# Antibody Fv variants against a UPF0033 domain-containing protein

The target is a UPF0033 domain-containing protein from the TACK group: MSSLKIYKELDLTSSSCAGPIGELSSVIDELRDGEAVKVILGDEATKKDITLWSKKKGLKIVQESQEGSKYVLLISK

The starting Fv, numbered sequentially along each chain: VH: EVQLVQSGAEVKKPGSSVKVSCKASGYTFDFYYIHWVRQAPGQGLEWIGEISVRYDLTKYNQKFKDRATLTVDKSTSTAYMELSSLRSEDTAVYYCARLDPFSSTSAFDVWGQGTLVTVSS VL: DIQMTQSPSSVSASVGDRVTITCKASQSVRNYLAWYQQKPGKSPKLLIYKGNNRASGVPSRFSDSGSGTDFTLTISSLQPEDFATYFCQQSYSYPFTFGGGTKVEIK

Here is the predicted structure of the unmutated complex.
């Protein structure tokens, strides 16, 4: 079992639905194999949009969890 | 042509409710969020909330959370905003507007024509 | 909530004048700032979004500068059809908030 290194954590819980894709896109360009970005989101609709966007970009959602009212995604290449 | 067409003006008494419709045409309805914004006479624009048409999920300005209800009917490509417990300060023009969650615009590119709701005794 | 403060509240100008309108946010909205034009009895119309991106069909005389908290809409050479009220709006953080508006009037 390999463990992924968290390259960066993005707290986007207050961001609008369209903002997280822009933030995530720039971080993904920096990401290397064996690394993941941790994304924290404030609502279910945004989480679903990010999931759909990730699939279209060929990214992997390695882990999905919920921390209280927040949604947490670990996304890798 | 992309359009959002709203229901007609309404006159309401305090304590009642109003339900405004917003019919979309010329685009794929569930690809966009529908937002609701109001403009009181002599005041600025105020965001009420949004609905993800695709997921039927809402987010509200905390100011309206207990009184506003946003819904959609995908079969008729129509969004609705219901505001309950109306007061005179709710007199405003109510707009629907769309936002593409996947584009970089992060703005309302198409607006409905507005619906005047007048609340008076 | 992020407060959006517009100035001036109104401006009288002549055709051909350069008009500037400022919008200040109470905290950073990065580049998530839009400008709308509203004519009497009409709904707002998107002019500029997310920095200095003009919406389709918007003339090049409209431009935005700034980022973070301070933004300026410039109309480089005012035309008769530009007499309207202009609003800024941030879409960085919920709830979305608008500036109070700037009415541009013919002198």

All structures and binding effects here are computed predictions, not experimental measurements.

## The CDR3 loops, heavy-chain Y33 and CDR-L1

Variant 1 is heavy-chain L99I+S103Y with light-chain S93D. Heavy-chain L99 and S103 graze target A18, and light-chain S93 hydrogen-bonds to the target S14 backbone. The predicted result is severely impaired binding relative to the starting design, the initial reference. No reliable complex is modelled, leaving the cause open.

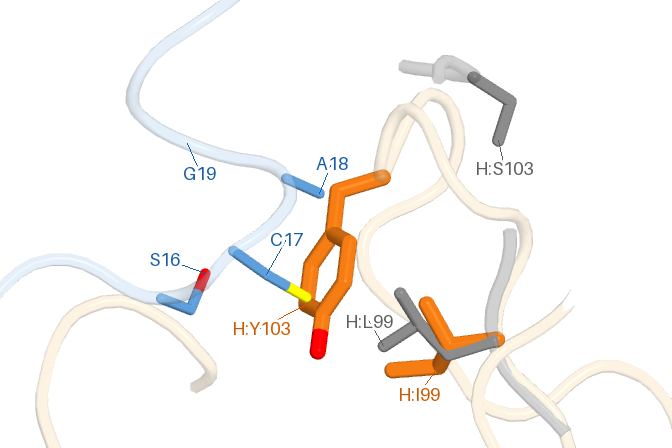
Heavy-chain L99I+S103Y on the reference pose near target S16 to G19, with old side chains gray, new ones orange and target residues blue. Dashes in these pictures mark polar contacts in a single prediction; some don't hold up in repeat predictions, and the text doesn't count them.

Variant 2 pairs heavy-chain Y33F with light-chain R30G. The tyrosine rests against target C17 and hydrogen-bonds to D49, while the arginine forms a salt bridge with target E23. Predicted affinity comes out far behind the reference, with no dependable pose. Each mutation removes a carboxylate's partner, so either could be responsible.

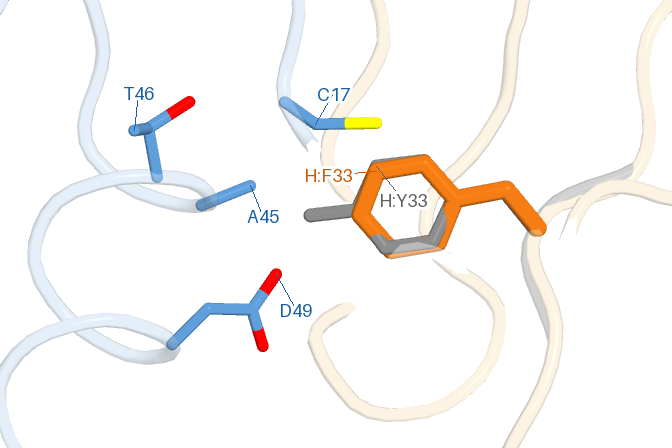
Heavy-chain Y33F on the reference pose near target C17 and D49.

Variant 3 combines heavy-chain Y33F with light-chain Y32K, replacing a tyrosine hydrogen-bonded to the target G19 backbone. This is predicted to reduce affinity sharply, and the binding mode is uncertain. Losing the hydroxyl at target D49 or the ring over G19 could explain it.

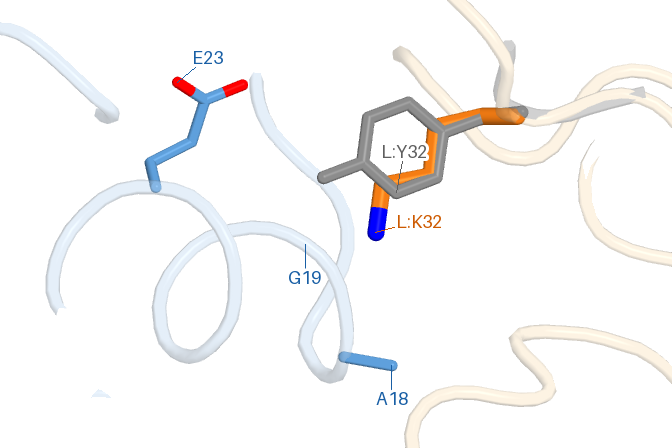
Light-chain Y32K on the reference pose near target A18, G19 and E23.

Variant 4 is heavy-chain Y33F+P101F+S106R. The proline and serine both skim target A18, and the proline also reaches C17, I21 and D49. The binder shows a large predicted loss of affinity and cannot be placed reliably. Two bulky additions may compound the missing hydroxyl.

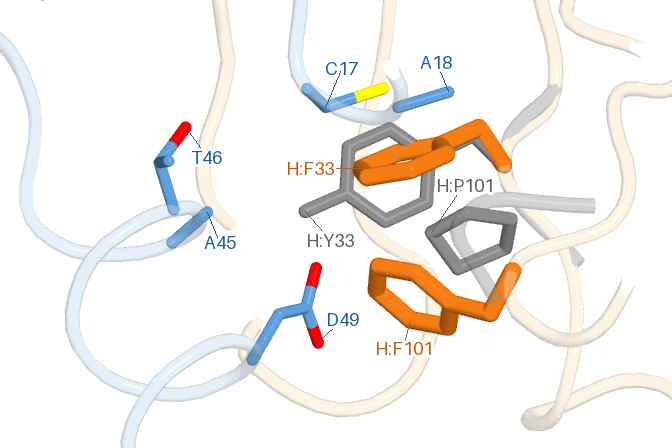
Heavy-chain Y33F+P101F on the reference pose near target C17, A18 and D49.

## CDR-L3, the target's serine loop and the periphery

Variant 5 joins heavy-chain S104G to light-chain S91A+Y92W. The heavy-chain serine makes no lasting contact, and both light-chain residues hydrogen-bond to target S16 through their backbones. Per the model, the set probably enhances recognition, and it becomes the reference. Both bonds persist, and light-chain W92 now lies against target S15 and E23. Its broader ring plausibly helps, though no mutation is tested alone.

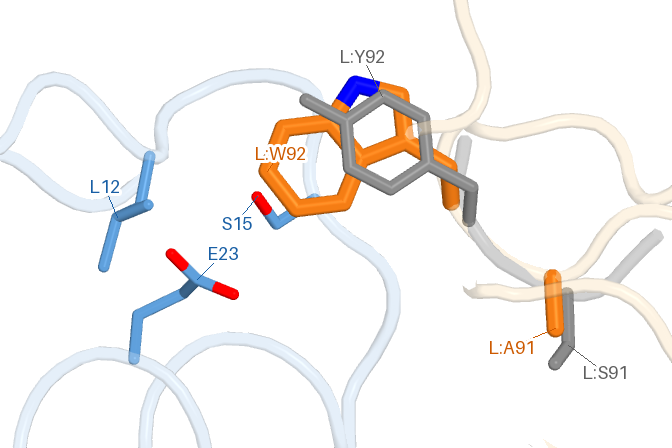
Light-chain S91A+Y92W with target L12, S15 and E23.

Variant 6 is heavy-chain P101M with light-chain A91P+S93K. The old residues respectively touch target D49, bond to S16 and graze S14. What follows is a major predicted impairment of binding, without a trustworthy structure. The new proline might distort the CDR-L3 backbone that holds target S16.

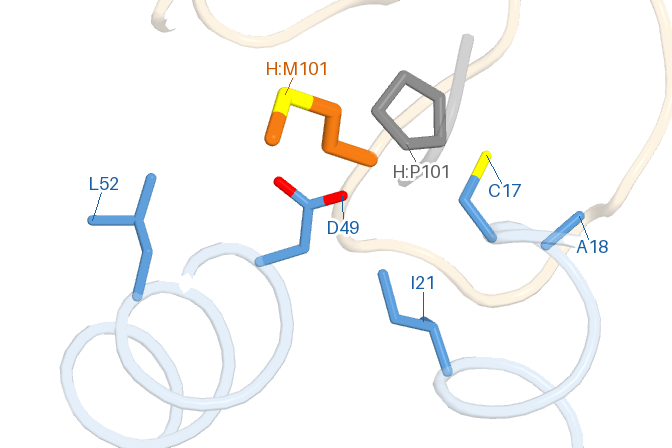
Heavy-chain P101M with target C17, I21 and D49.

Variant 7 carries heavy-chain D56G, at a position without steady contact, and light-chain Y94K+F96L. Both rings touch target S16, and the tyrosine also hydrogen-bonds to the target S14 and C17 backbones. Computed affinity comes out about even, so the reference stays. Light-chain K94 loses the bond to target C17 but forms a salt bridge with D43, which may compensate.

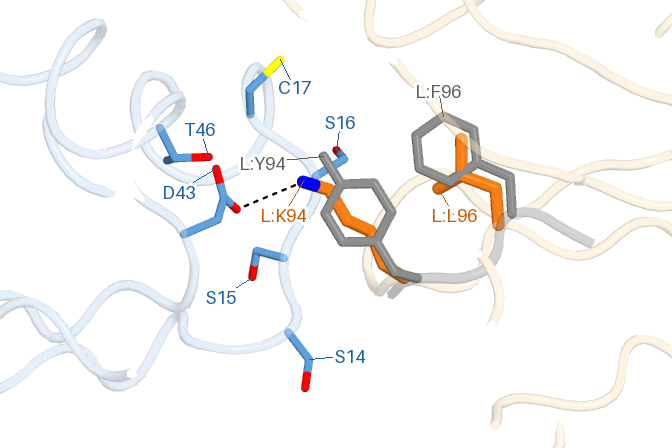
Light-chain Y94K+F96L with target S14 to C17 and D43.

Variant 8, heavy-chain F31D+A107P, changes two residues with no consistent target contact. It is predicted to enhance affinity and becomes the reference. Neither new residue engages the target. Elsewhere, heavy-chain F102 reaches target K56 and light-chain Y32 bonds to the target E23 backbone, but the contacts do not reveal how the mutations act.

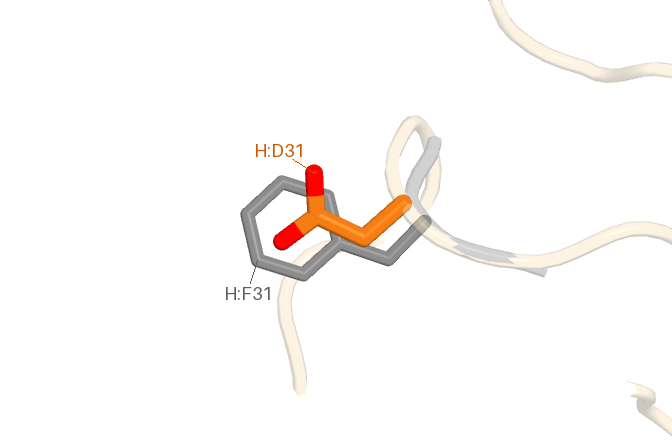
Heavy-chain F31D, with no target residue near enough to draw.

Variant 9 combines heavy-chain T105S with light-chain F96L. The threonine brushes target A18, and the phenylalanine rests on target S16. The binder shows essentially no change in predicted affinity, and the reference is kept. The serine behaves like the threonine, while the leucine only grazes target S16, suggesting that the ring contributes little.

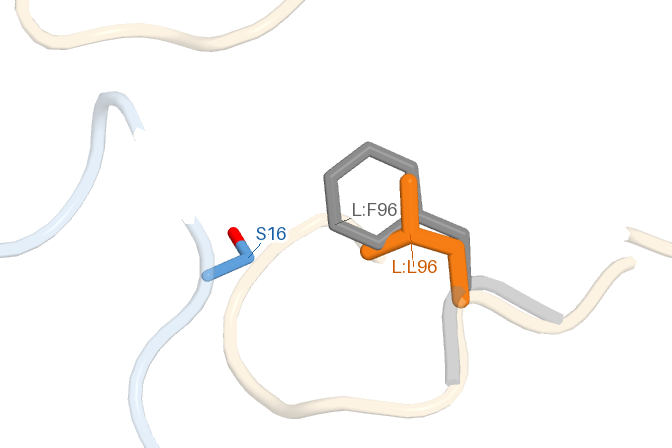
Light-chain F96L with target S16.

## CDR-H2, CDR-H3 and CDR-L1 against the helices

Variant 10 is heavy-chain P101Q+S106G with light-chain A91S, at positions contacting target D49, A18 (faintly) and S16, respectively. The model suggests recognition probably remains intact, and the reference stands. Heavy-chain Q101 and Y55 gain hydrogen bonds to target D49, perhaps offsetting lost light-chain bonds to target G19 and S14.

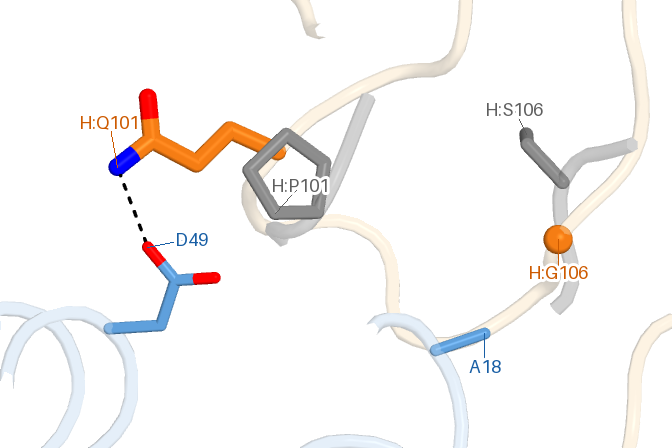
Heavy-chain P101Q+S106G with target A18 and D49.

Variant 11 is heavy-chain Y55N+F102W. The tyrosine lies along target K48 and D49, and the phenylalanine nestles among target I21, D49, L52, W53 and K56. The predicted consequence is greatly impaired binding, with no well-defined complex. Tryptophan may overfill that site, and asparagine may be too short to replace the tyrosine.

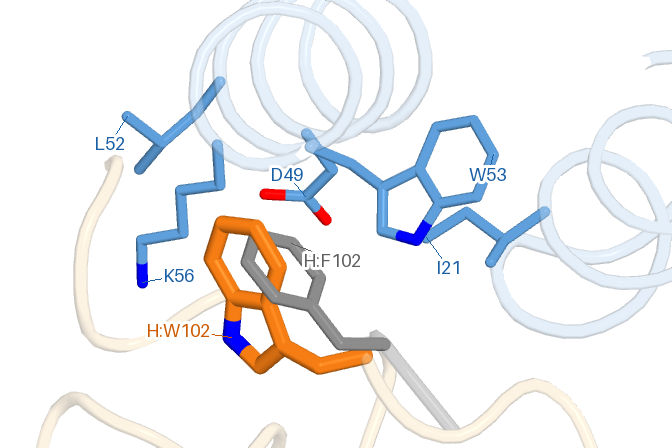
Heavy-chain F102W with target I21, L52 and W53.

Variant 12 has heavy-chain R54Y+F102L and light-chain Y32G. The arginine touches target L52, part of the phenylalanine's site, and the tyrosine bonds to target G19 and E23. Modelled affinity falls far behind the reference. Heavy-chain L102 misses target W53 and K56, and the other two positions disengage, so reduced packing is a likely cause.

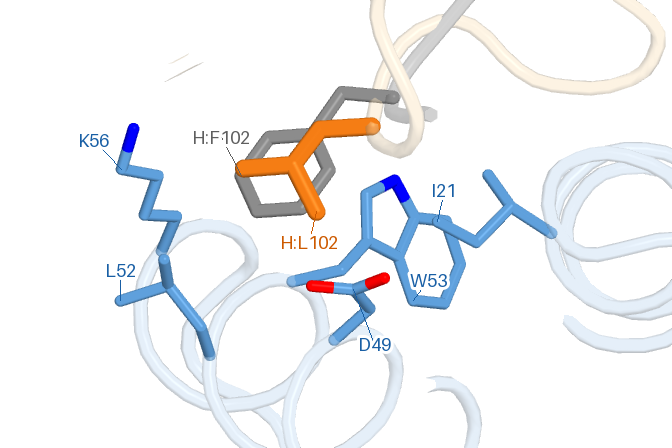
Heavy-chain F102L with target I21, L52, W53 and K56.

Variant 13 is heavy-chain L57K+K59N with light-chain Y32N. The leucine covers target E44 and A45, the lysine skims D43, and the tyrosine holds G19 and E23. The set is predicted to reduce affinity. Heavy-chain K57 gains a salt bridge to target E44, but light-chain N32 merely brushes target G19. The ion pair apparently cannot repay the lost packing and hydrogen bonds.

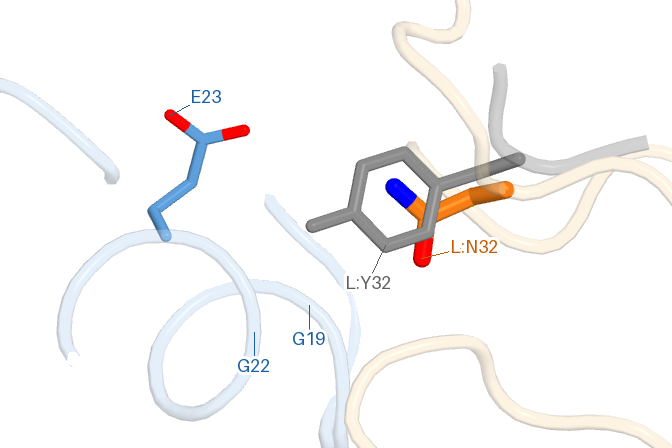
Light-chain Y32N with target G19, G22 and E23.

## Around target C17 and the adjoining helix

Variant 14 combines heavy-chain Y33P+P101E with light-chain Y94L. Both heavy-chain residues contact target D49, and the light-chain tyrosine spans target S14 to C17. The binder shows a steep loss of computed affinity, and its placement is unresolved. Removing a hydrogen-bond donor from target D49 while adding a nearby negative charge is plausibly costly.

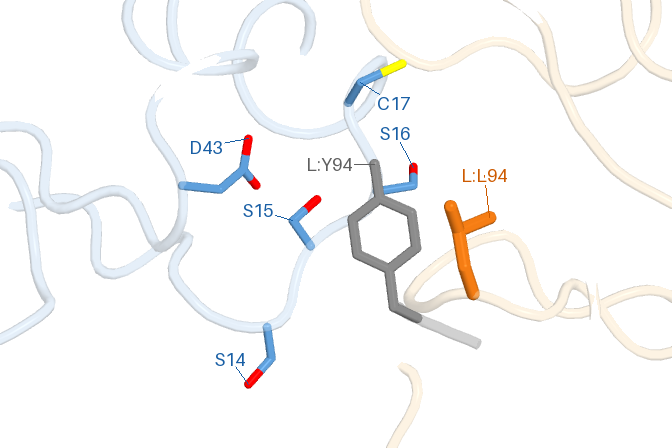
Light-chain Y94L with target S14 to C17 and D43.

Variant 15 is heavy-chain S52G+L99Y. The serine grazes target A45, and the leucine sits against target C17. Per the model, the pair probably impairs recognition severely. The new tyrosine contacts target C17 and bonds to the A18 backbone, yet heavy-chain P101 and F102 lose contact with target D49 and I21, respectively. Its bulk may displace CDR-H3.

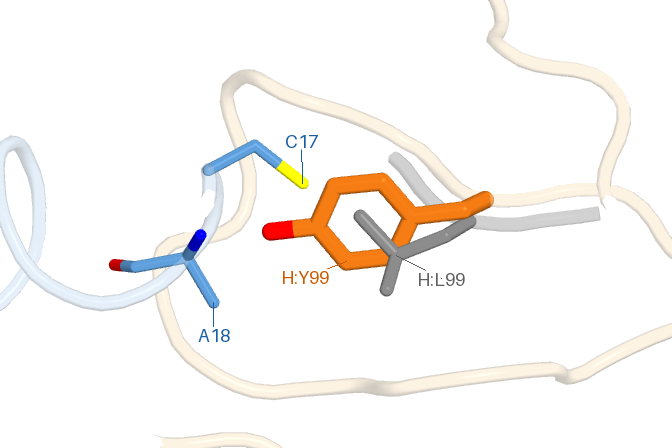
Heavy-chain L99Y with target C17 and A18.

Variant 16 carries heavy-chain S106G+P107A and light-chain Y94W. The serine skims target A18, the proline has no stable contact, and the tyrosine lines target S14 to C17. The predicted result is enhanced binding, making this the reference. Light-chain W94 gives up two hydrogen bonds but covers target S15, S16, C17 and D43. Wider packing may account for the gain, although the heavy-chain mutations could contribute.

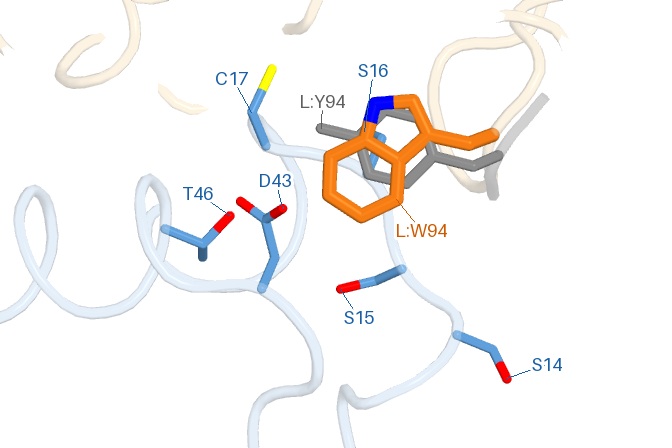
Light-chain Y94W with target S14 to C17 and D43.

Variant 17 is heavy-chain L99V+G104Y. The leucine lightly touches target C17, as the glycine does target A18, I21 and G22. Predicted affinity comes out behind the reference. The tyrosine meets target I21 and G22 and hydrogen-bonds to W53, but the valine disengages, and heavy-chain Y55 and P101 lose their packing against target D49. The added contacts seem to come at the expense of existing ones.

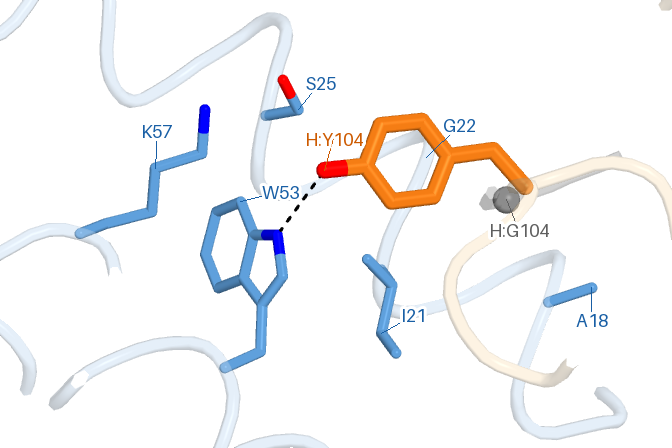
Heavy-chain G104Y with target I21, G22 and W53.

Variant 18 joins heavy-chain R54I+L57W to light-chain W92H. The arginine contacts target L52, the leucine E44 and A45, and the tryptophan S15, G19 and E23. The combination is predicted to reduce affinity greatly, and no credible pose emerges. A smaller CDR-L3 ring or crowding at CDR-H2 could be responsible.

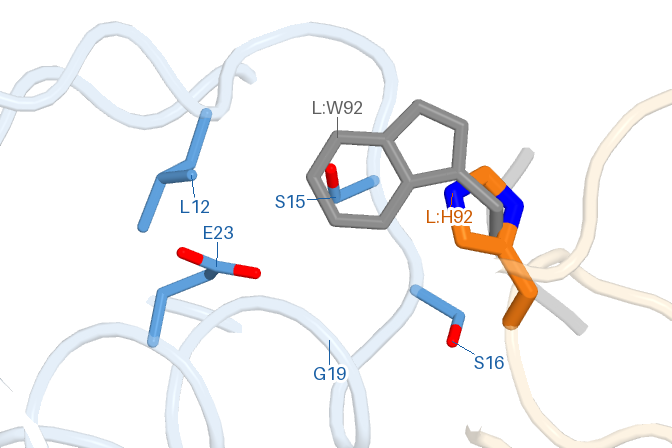
Light-chain W92H with target S15, G19 and E23.

## The whole interface

Variant 16 is best overall, with predicted binding far better than the start. It carries heavy-chain F31D+S104G+S106G and light-chain S91A+Y92W+Y94W, and its interface is modelled with confidence.

Its sequence: VH: EVQLVQSGAEVKKPGSSVKVSCKASGYTFDDYYIHWVRQAPGQGLEWIGEISVRYDLTKYNQKFKDRATLTVDKSTSTAYMELSSLRSEDTAVYYCARLDPFSGTGAFDVWGQGTLVTVSS VL: DIQMTQSPSSVSASVGDRVTITCKASQSVRNYLAWYQQKPGKSPKLLIYKGNNRASGVPSRFSDSGSGTDFTLTISSLQPEDFATYFCQQAWSWPFTFGGGTKVEIK

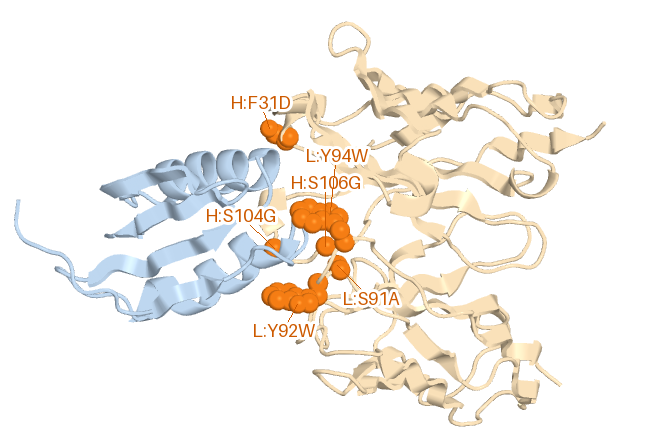
The final complex, with the target pale blue, the binder pale orange and side chains differing from the start as orange spheres.

The predictions favor aromatic residues across this interface, though every variant changes several positions at once. On the target helix bearing D49, they favor heavy-chain Y33 with its hydroxyl, flanked by heavy-chain Y55 and L57. Phenylalanine appears to be the suitable size at heavy-chain 102, against target I21, L52 and W53. Around target G19 and E23, light-chain Y32 supplies a ring and hydrogen bonds, and light-chain R30 a complementary charge. The target's serine loop is best served by CDR-L3 backbone hydrogen bonds and tryptophans at light-chain 92 and 94.

Leucine appears tolerable at light-chain 96, as do lysine at light-chain 94 and glutamine at heavy-chain 101. The predictions argue against replacing heavy-chain Y33, L99 or F102, removing the light-chain Y32 ring, or adding bulk to CDR-H3, even where it brings a new hydrogen bond.